# A nanobody against a Roseburia cytidylate kinase-like protein

The starting design is a 125-residue nanobody modelled against a cytidylate kinase-like family protein from Roseburia sp., or possibly one domain of it. All structures and binding changes here are computational predictions, not measurements.

Target: MEKEELPKVDQLFEKESELIQELARKESCVIVGRLGNYILKDMPTAYHVFISADMAVEAERVAARDHMSPEAALAKVKKVNHERAVHCKHFTKTDWGNVKNYDLCIKSDDFGVEETAKIIADLFEKKMA

Starting nanobody: QVQLVESGGGLVQAGGSLRLACIASGRTSSIVGTAWFRQAPGKEREFVAAIEELYGDIYYGESVKGRFTISRDNAKNTVYLQMNRLKPEDTAVYFCAADVIVIGAGGSVINADFWGQGTQVTVSS

Here is the predicted structure of the unmutated complex.
Amino acid sequence: MEKEELPKVDQLFEKESELIQELARKESCVIVGRLGNYILKDMPTAYHVFISADMAVEAERVAARDHMSPEAALAKVKKVNHERAVHCKHFTKTDWGNVKNYDLCIKSDDFGVEETAKIIADLFEKKMA
Amino acid sequence: QVQLVESGGGLVQAGGSLRLACIASGRTSSIVGTAWFRQAPGKEREFVAAIEELYGDIYYGESVKGRFTISRDNAKNTVYLQMNRLKPEDTAVYFCAADVIVIGAGGSVINADFWGQGTQVTVSS
């Protein structure tokens, strides 16, 4: 069958995967989301990280970042997390956030955003050294 | 194989609003994302906003967050940029770009293969 007969969402995922793989072979980069851990799973120089927080902490951060009410932020967090889980299962047949699929899983609640980023950067440099 | 045409630019007083449209034609079904950029005279091109097709994720540059809204009308192959509370600093030529992938939390963009000719937005004080 020709690729044109795949559902549009699967054709877009295939194209996005190829573009992300091409970029990662040419440049050092940080890829956020997009199932990058799956797309680059066979790339030995890639470091795959899952960052989590309790939903209340996620909502607080989103409210501040996006200048929205706490109620709207919580609704956004629930919707986004659900959609990420659905998309992950659809494209990879694995569960979003499964610790076996990452090199590091870190719960950022107490560290905060800045310290979490520093921890990740420090660990990445040790792996590359 | 993708052509982009911007419209909706013009002259507006500070505090006013404009809505830009980016109309795509050609092989539009394979576009992974669409973005708006702007360039003022003597300045580097600046990322404004992007909308990703597969996940529907939306990204904004820090200087426009809260004031601009990007949206997509799939039936018309059109991406809109609603610009509210405009400031003189928003004066620029606005470009849309297609087949854009946004990477990183800061709105870094790759694979902008197709560009419109741009539309001038001028905000007077």
């Amino acid at each position: 069958m020709e690729k044109e007969e795949l559902p549009k969402v699967d054709q877009l995922f295939e194209k996005e995967s190829e573009l992300i793989q091409e970029l990662a072979r040419k440049e050092s980069c940080v890829i956020v989301g997009r199932l990058g851990n799956y797309i680059l799973k066979d790339m030995p120089t890639a470091y795959h990280v899952f960052i989590s927080a309790d939903m209340a902490v996620e909502a607080e951060r989103v409210a501040a970042r996006d200048h929205m009410s706490p109620e709207a932020a919580l609704a956004k967090v629930k919707k986004v997390n659900h959609e990420r889980a659905v998309h992950c299962k659809h494209f990879t047949k694995t569960d979003w956030g499964n610790v076996k699929n990452y090199d590091l899983c870190i719960k950022s609640d107490d560290f905060g955003v800045e310290e979490t980023a520093k921890i990740i950067a420090d660990l990445f440099e040790k792996k590359m050294a | 194989q993708v052509q982009l045409v911007e419209s909706g630019g013009g002259l507006v007083q500070a505090g006013g609003s404009l809505r830009l449209a980016c109309i795509a034609s050609g092989r539009t079904s394979s576009i992974v994302g669409t973005a708006w950029f702007r360039q003022a005279p003597g300045k580097e091109r600046e990322f404004v906003a992007a909308i990703e097709e597969l996940y529907g994720d939306i990204y904004y540059g820090e200087s426009v967050k809260g004031r601009f809204t990007i949206s997509r009308d799939n039936a018309k192959n059109t991406v809109y940029l609603q610009m509210n509370r405009l400031k003189p600093e928003d004066t620029a030529v606005y470009f849309c770009a297609a087949d854009v992938i946004v990477i990183g939390a800061g709105g870094s963009v790759i694979n902008a293969d197709f560009w419109g000719q741009g539309t001038q937005v001028t905000v007077s004080s």

Numbering is sequential along each chain rather than by an antibody scheme. The nanobody sits against target helices and an adjoining loop. Its CDR1 touches target K15, CDR2 covers a hydrophobic patch around L12 and F91, and CDR3 lies along L19 and L23 and reaches the loop at R34. Every replacement is in the nanobody, and each mutant is compared with the reference, the best design up to that point.

## S29R and Y55R

The S29R/Y55R mutant scores far below the starting design. In the reference, binder S29 only grazes the target, while Y55 in CDR2 rests against target R34 and H87. An arginine at 55 could be repelled by R34, but the mutant has no reliable pose to confirm this.

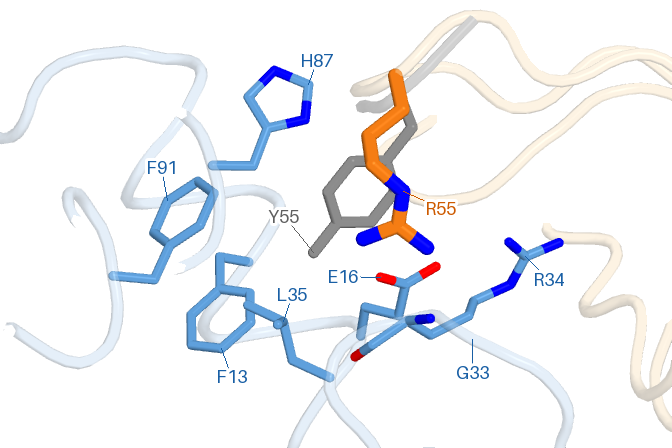
Y55R laid onto the earlier pose near target R34, H87 and F91, with the old side chain gray, the new one orange and target residues blue. In every panel, a dashed line is a polar contact in that particular model; the text goes by what most predictions agree on, which may be fewer bonds.

## Y55V and Y59R

Predicted affinity decreases with Y55V and Y59R. The smaller valine keeps contact with target H87 but loses R34. At binder position 59, a hydrogen bond to R34 gives way to a positive charge beside it. Both plausibly cost binding, despite a new salt bridge from binder E52 to R34.

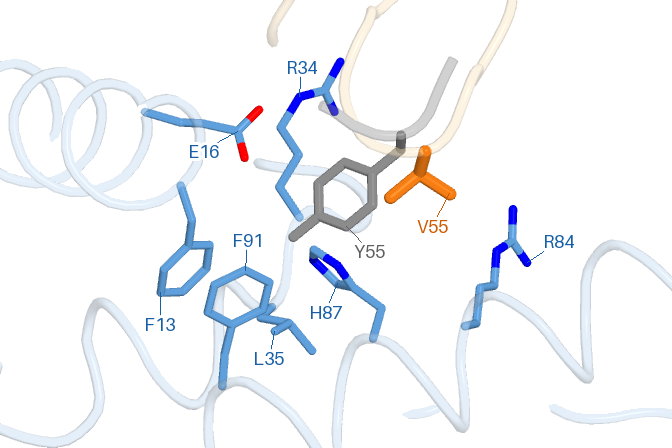
Y55V with target R34, H87 and F91.

## E53L and Y59F

Combining E53L and Y59F is computed to be unfavorable. Leucine cannot form the salt bridge from binder E53 to target K8, and phenylalanine lacks the hydroxyl for Y59's hydrogen bond to target R34. These losses may explain the result, though the new pose is uncertain.

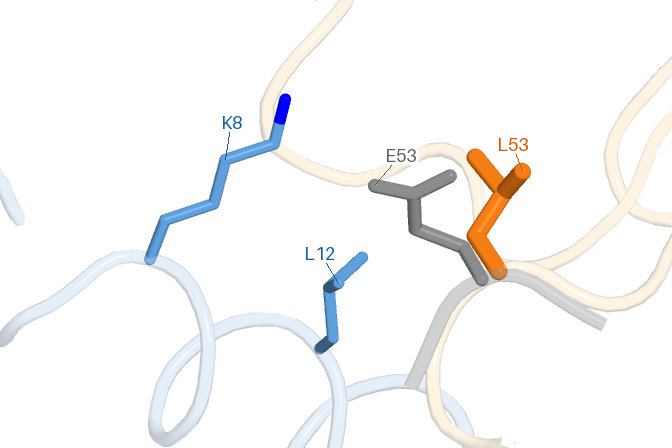
E53L beside target K8 and L12.

## S30L and D99E

S30L with D99E is expected to hurt binding substantially. Both original residues hold target K15, S30 through a backbone hydrogen bond and D99 through a salt bridge. Glutamate preserves the charge, so its extra length or leucine's bulk may be the difficulty. No dependable pose distinguishes them.

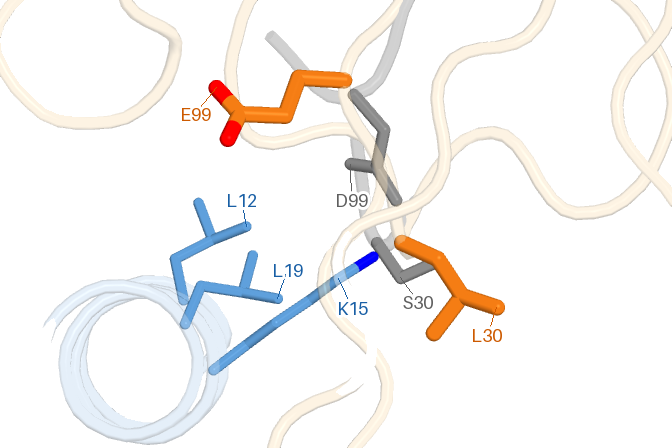
S30L and D99E laid onto the earlier pose, with target L12, K15 and L19.

## L54G and N111S

The L54G/N111S mutant scores far below the reference. Binder L54 fills the patch formed by target V9, L12, F13 and F91, while N111 touches target L19. Glycine would leave that patch uncovered and loosen CDR2, a likely cost, although the mutant cannot be placed with confidence.

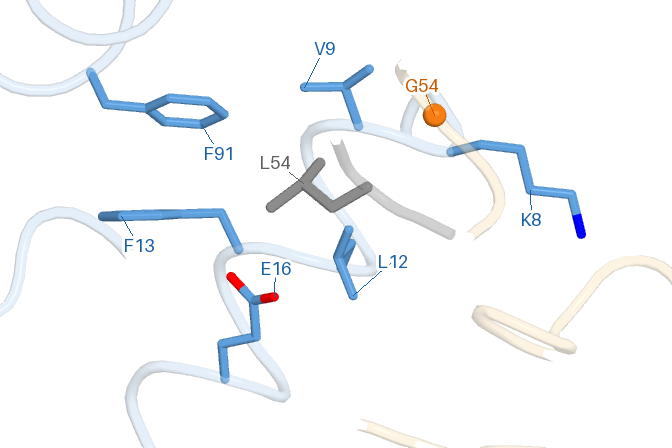
L54G with target V9, L12, F13 and F91.

## D99Y and I103M

Predicted affinity decreases sharply with D99Y and I103M. Tyrosine removes the charge that pairs with target K15, and flexible methionine replaces a branched side chain resting on target L23. Without a trustworthy pose, their separate effects are unknown.

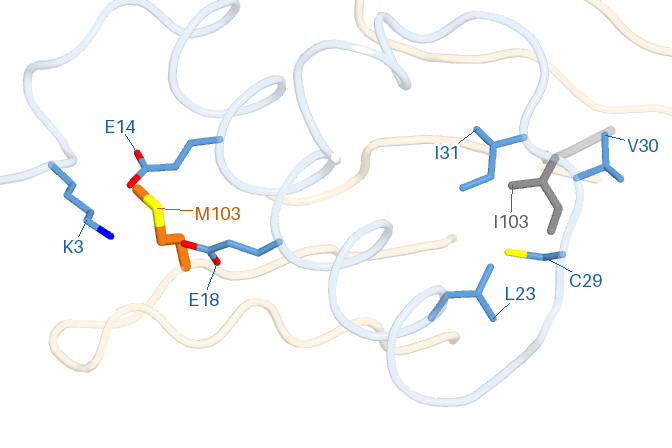
I103M laid onto the earlier pose near target L23, V30 and I31.

## S29R and I103N

S29R with I103N is computed to be favorable, and this mutant becomes the reference. Binder R29 forms a salt bridge with target E5, where serine made little contact. N103 leaves target L23, hydrogen-bonds to the backbone of target V30 and V32, and packs against the latter. A small amide suits exposed loop backbone because it can both donate and accept hydrogen bonds.

Elsewhere, binder E52 gains a salt bridge to target R34, while S30 loses its bond to target K15 and N111 its packing on target L19. Neither replacement can take sole credit. However, S29R's presence here suggests that Y55R was the larger problem in their earlier pairing.

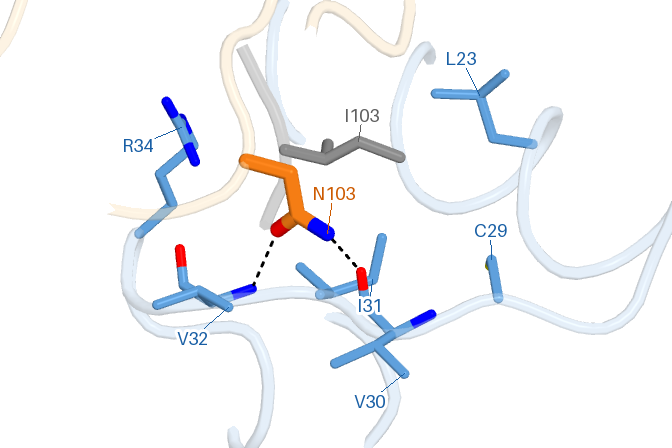
I103N with target L23, V30, I31 and V32.

## L54I and G104R

The L54I/G104R mutant scores above the reference and takes its place, retaining R29 and N103. Binder I54 still covers target L12, F13 and F91, exchanging V9 for E16. Where G104 scarcely met the loop, R104 forms a backbone-to-backbone hydrogen bond with target V32 and packs against G33 and R34.

Arginine also brings positive charge near target R34 and R84, so any benefit probably comes from backbone pairing and packing. Binder S30 regains its bond to target K15, while E53 loses its salt bridge to target K8. The contributions of the two replacements are not separated.

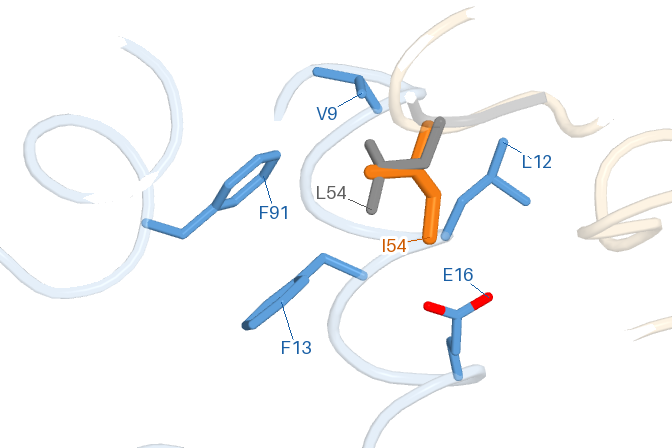
L54I with target V9, L12, F13, E16 and F91.

## I101F and N111R

I101F and N111R together are expected to hurt binding severely. Binder I101 fits against target E16 and L19, and N111 now only brushes L19. The larger side chains may crowd this helix face, but no reliable pose emerges.

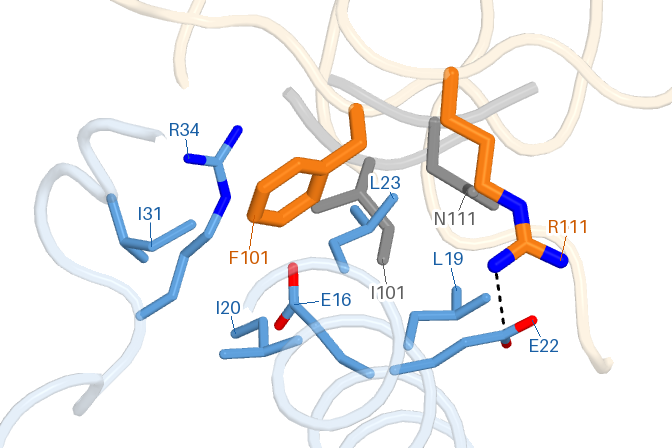
I101F and N111R near target E16, L19 and L23.

## I101R and N111W

With I101R and N111W, predicted affinity decreases steeply. Arginine might pair with target E16, but it replaces compact hydrophobic packing on L19, and tryptophan adds bulk nearby. The pose is too uncertain to show either effect.

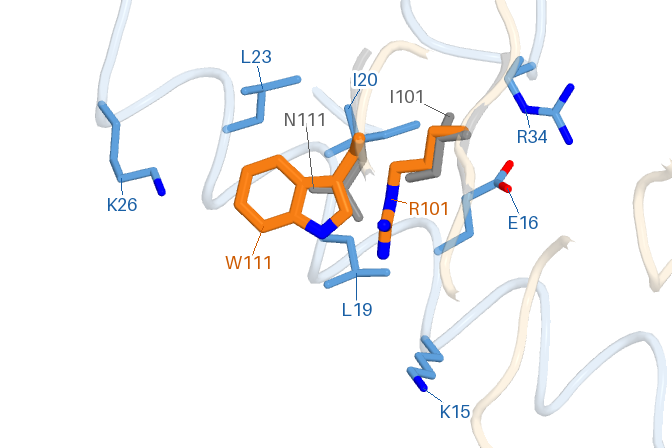
I101R and N111W laid onto the earlier pose near target E16, L19 and L23.

## I101L and N103M

The I101L/N103M mutant is computed to be strongly unfavorable. Leucine keeps target L19 but loses E16. Methionine packs against target L23 and I31, but asparagine's hydrogen bonds to the loop disappear, as does the bond from binder R104 to target V32. Hydrophobic contact and a restored salt bridge from binder E53 to target K8 apparently do not compensate.

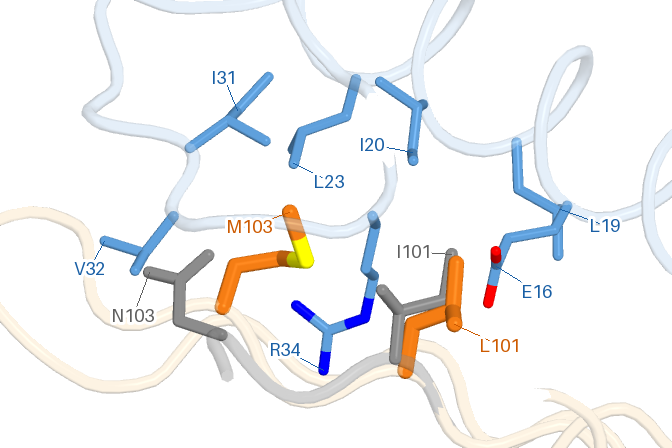
I101L and N103M with target E16, L19, L23, I31 and V32.

## R29F and Y55V

R29F with Y55V scores far below the reference and yields no dependable pose. Binder R29 has little target contact in the current reference, whereas Y55 lies against target R34, H87 and F91. Losing that broad aromatic surface is the likelier cause, consistent with the earlier Y55V mutant.

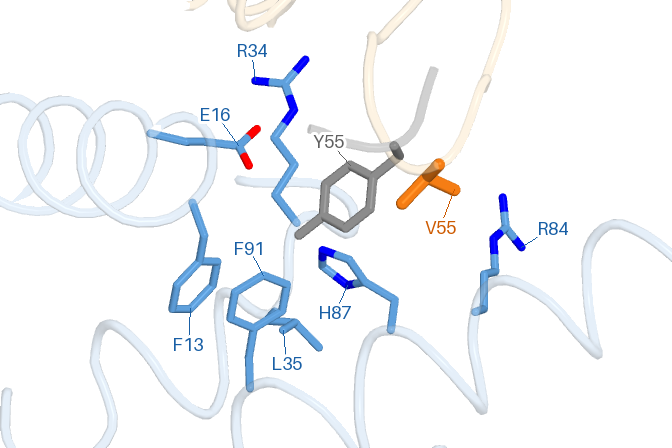
Y55V near target R34, H87 and F91.

## I101K and I110V

A large decrease in predicted affinity follows I101K and I110V. Lysine introduces charge where binder I101 meets target L19, and valine shortens the side chain covering target L23 and I31. Both could weaken hydrophobic packing, although the mutant's placement is unresolved.

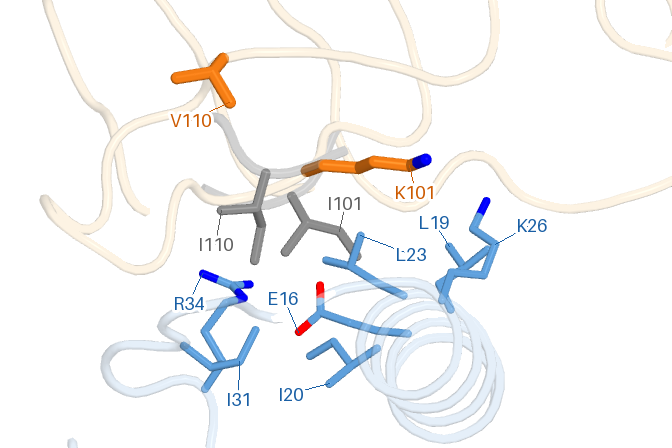
I101K and I110V laid onto the earlier pose near target E16, L19, L23 and I31.

## D99I and I101A

The D99I/I101A pair is expected to hurt binding greatly. Isoleucine cannot make a salt bridge with target K15, and alanine offers little surface to target E16 and L19. Two neighboring anchors are probably lost, though no credible pose shows it.

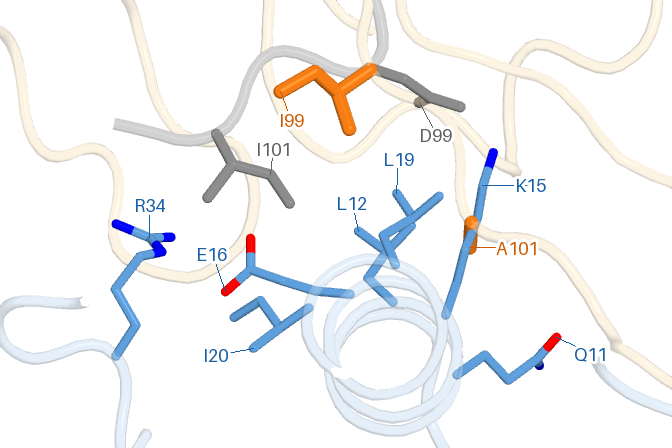
D99I and I101A laid onto the earlier pose near target K15, E16 and L19.

## R104W and A105P

R104W with A105P scores far below the reference. Tryptophan touches target V32 but lacks arginine's backbone hydrogen bond and its packing on G33 and R34. Proline loses alanine's marginal contact with target V32, and its rigid ring may distort CDR3. Binder E53 and D57 gain salt bridges to target K8 and R84, apparently too little to offset the weaker hold on the loop.

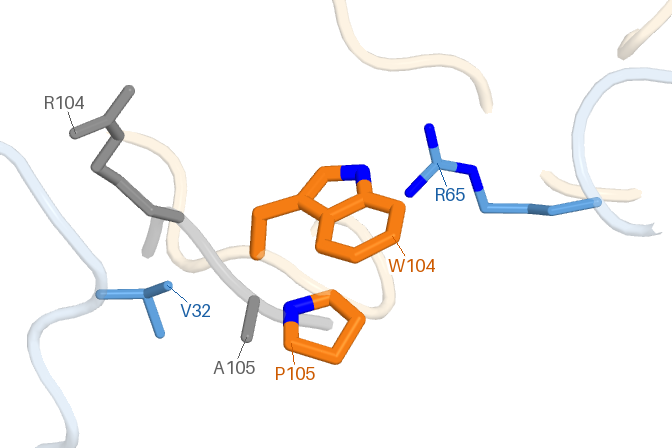
R104W and A105P, with the old binder laid onto the new pose, and target V32 and R65.

## The resulting design

The best design carries S29R, L54I, I103N and G104R. It scores far above the starting design, and its predicted interface is moderately confident.

Final nanobody: QVQLVESGGGLVQAGGSLRLACIASGRTRSIVGTAWFRQAPGKEREFVAAIEEIYGDIYYGESVKGRFTISRDNAKNTVYLQMNRLKPEDTAVYFCAADVIVNRAGGSVINADFWGQGTQVTVSS

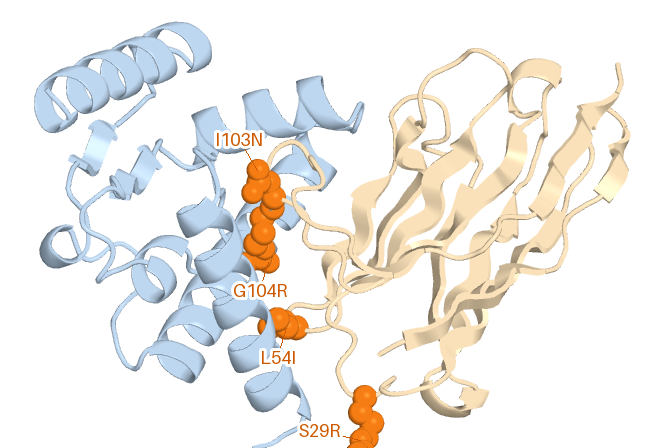
The whole final complex, with the target pale blue, the binder pale orange and side chains that differ from the start as orange spheres.

## What the predictions favor

Because replacements come in pairs, preferences at single positions are inferences. On the helices, the predictions favor a branched hydrophobic residue at binder 54 against target L12, F13 and F91, with tyrosine at 55 spanning R34, H87 and F91. They also favor keeping isoleucines at binder 101 and 110 against target L19 and L23, and binder S30 and D99 as polar partners for target K15.

At the target loop from V30 to R34, they favor hydrogen bonding: asparagine at binder 103, and backbone bonds from binder V102 and R104. Binder E52 supplies a countercharge for target R34. Binder R29 is retained, but its salt bridge does not persist.

The changes to avoid are those that strip the side chain at binder 54, replace the ring at 55, disturb the partners of target K15, alter the shape or charge at 101, or trade hydrogen bonds with the loop for hydrophobic bulk.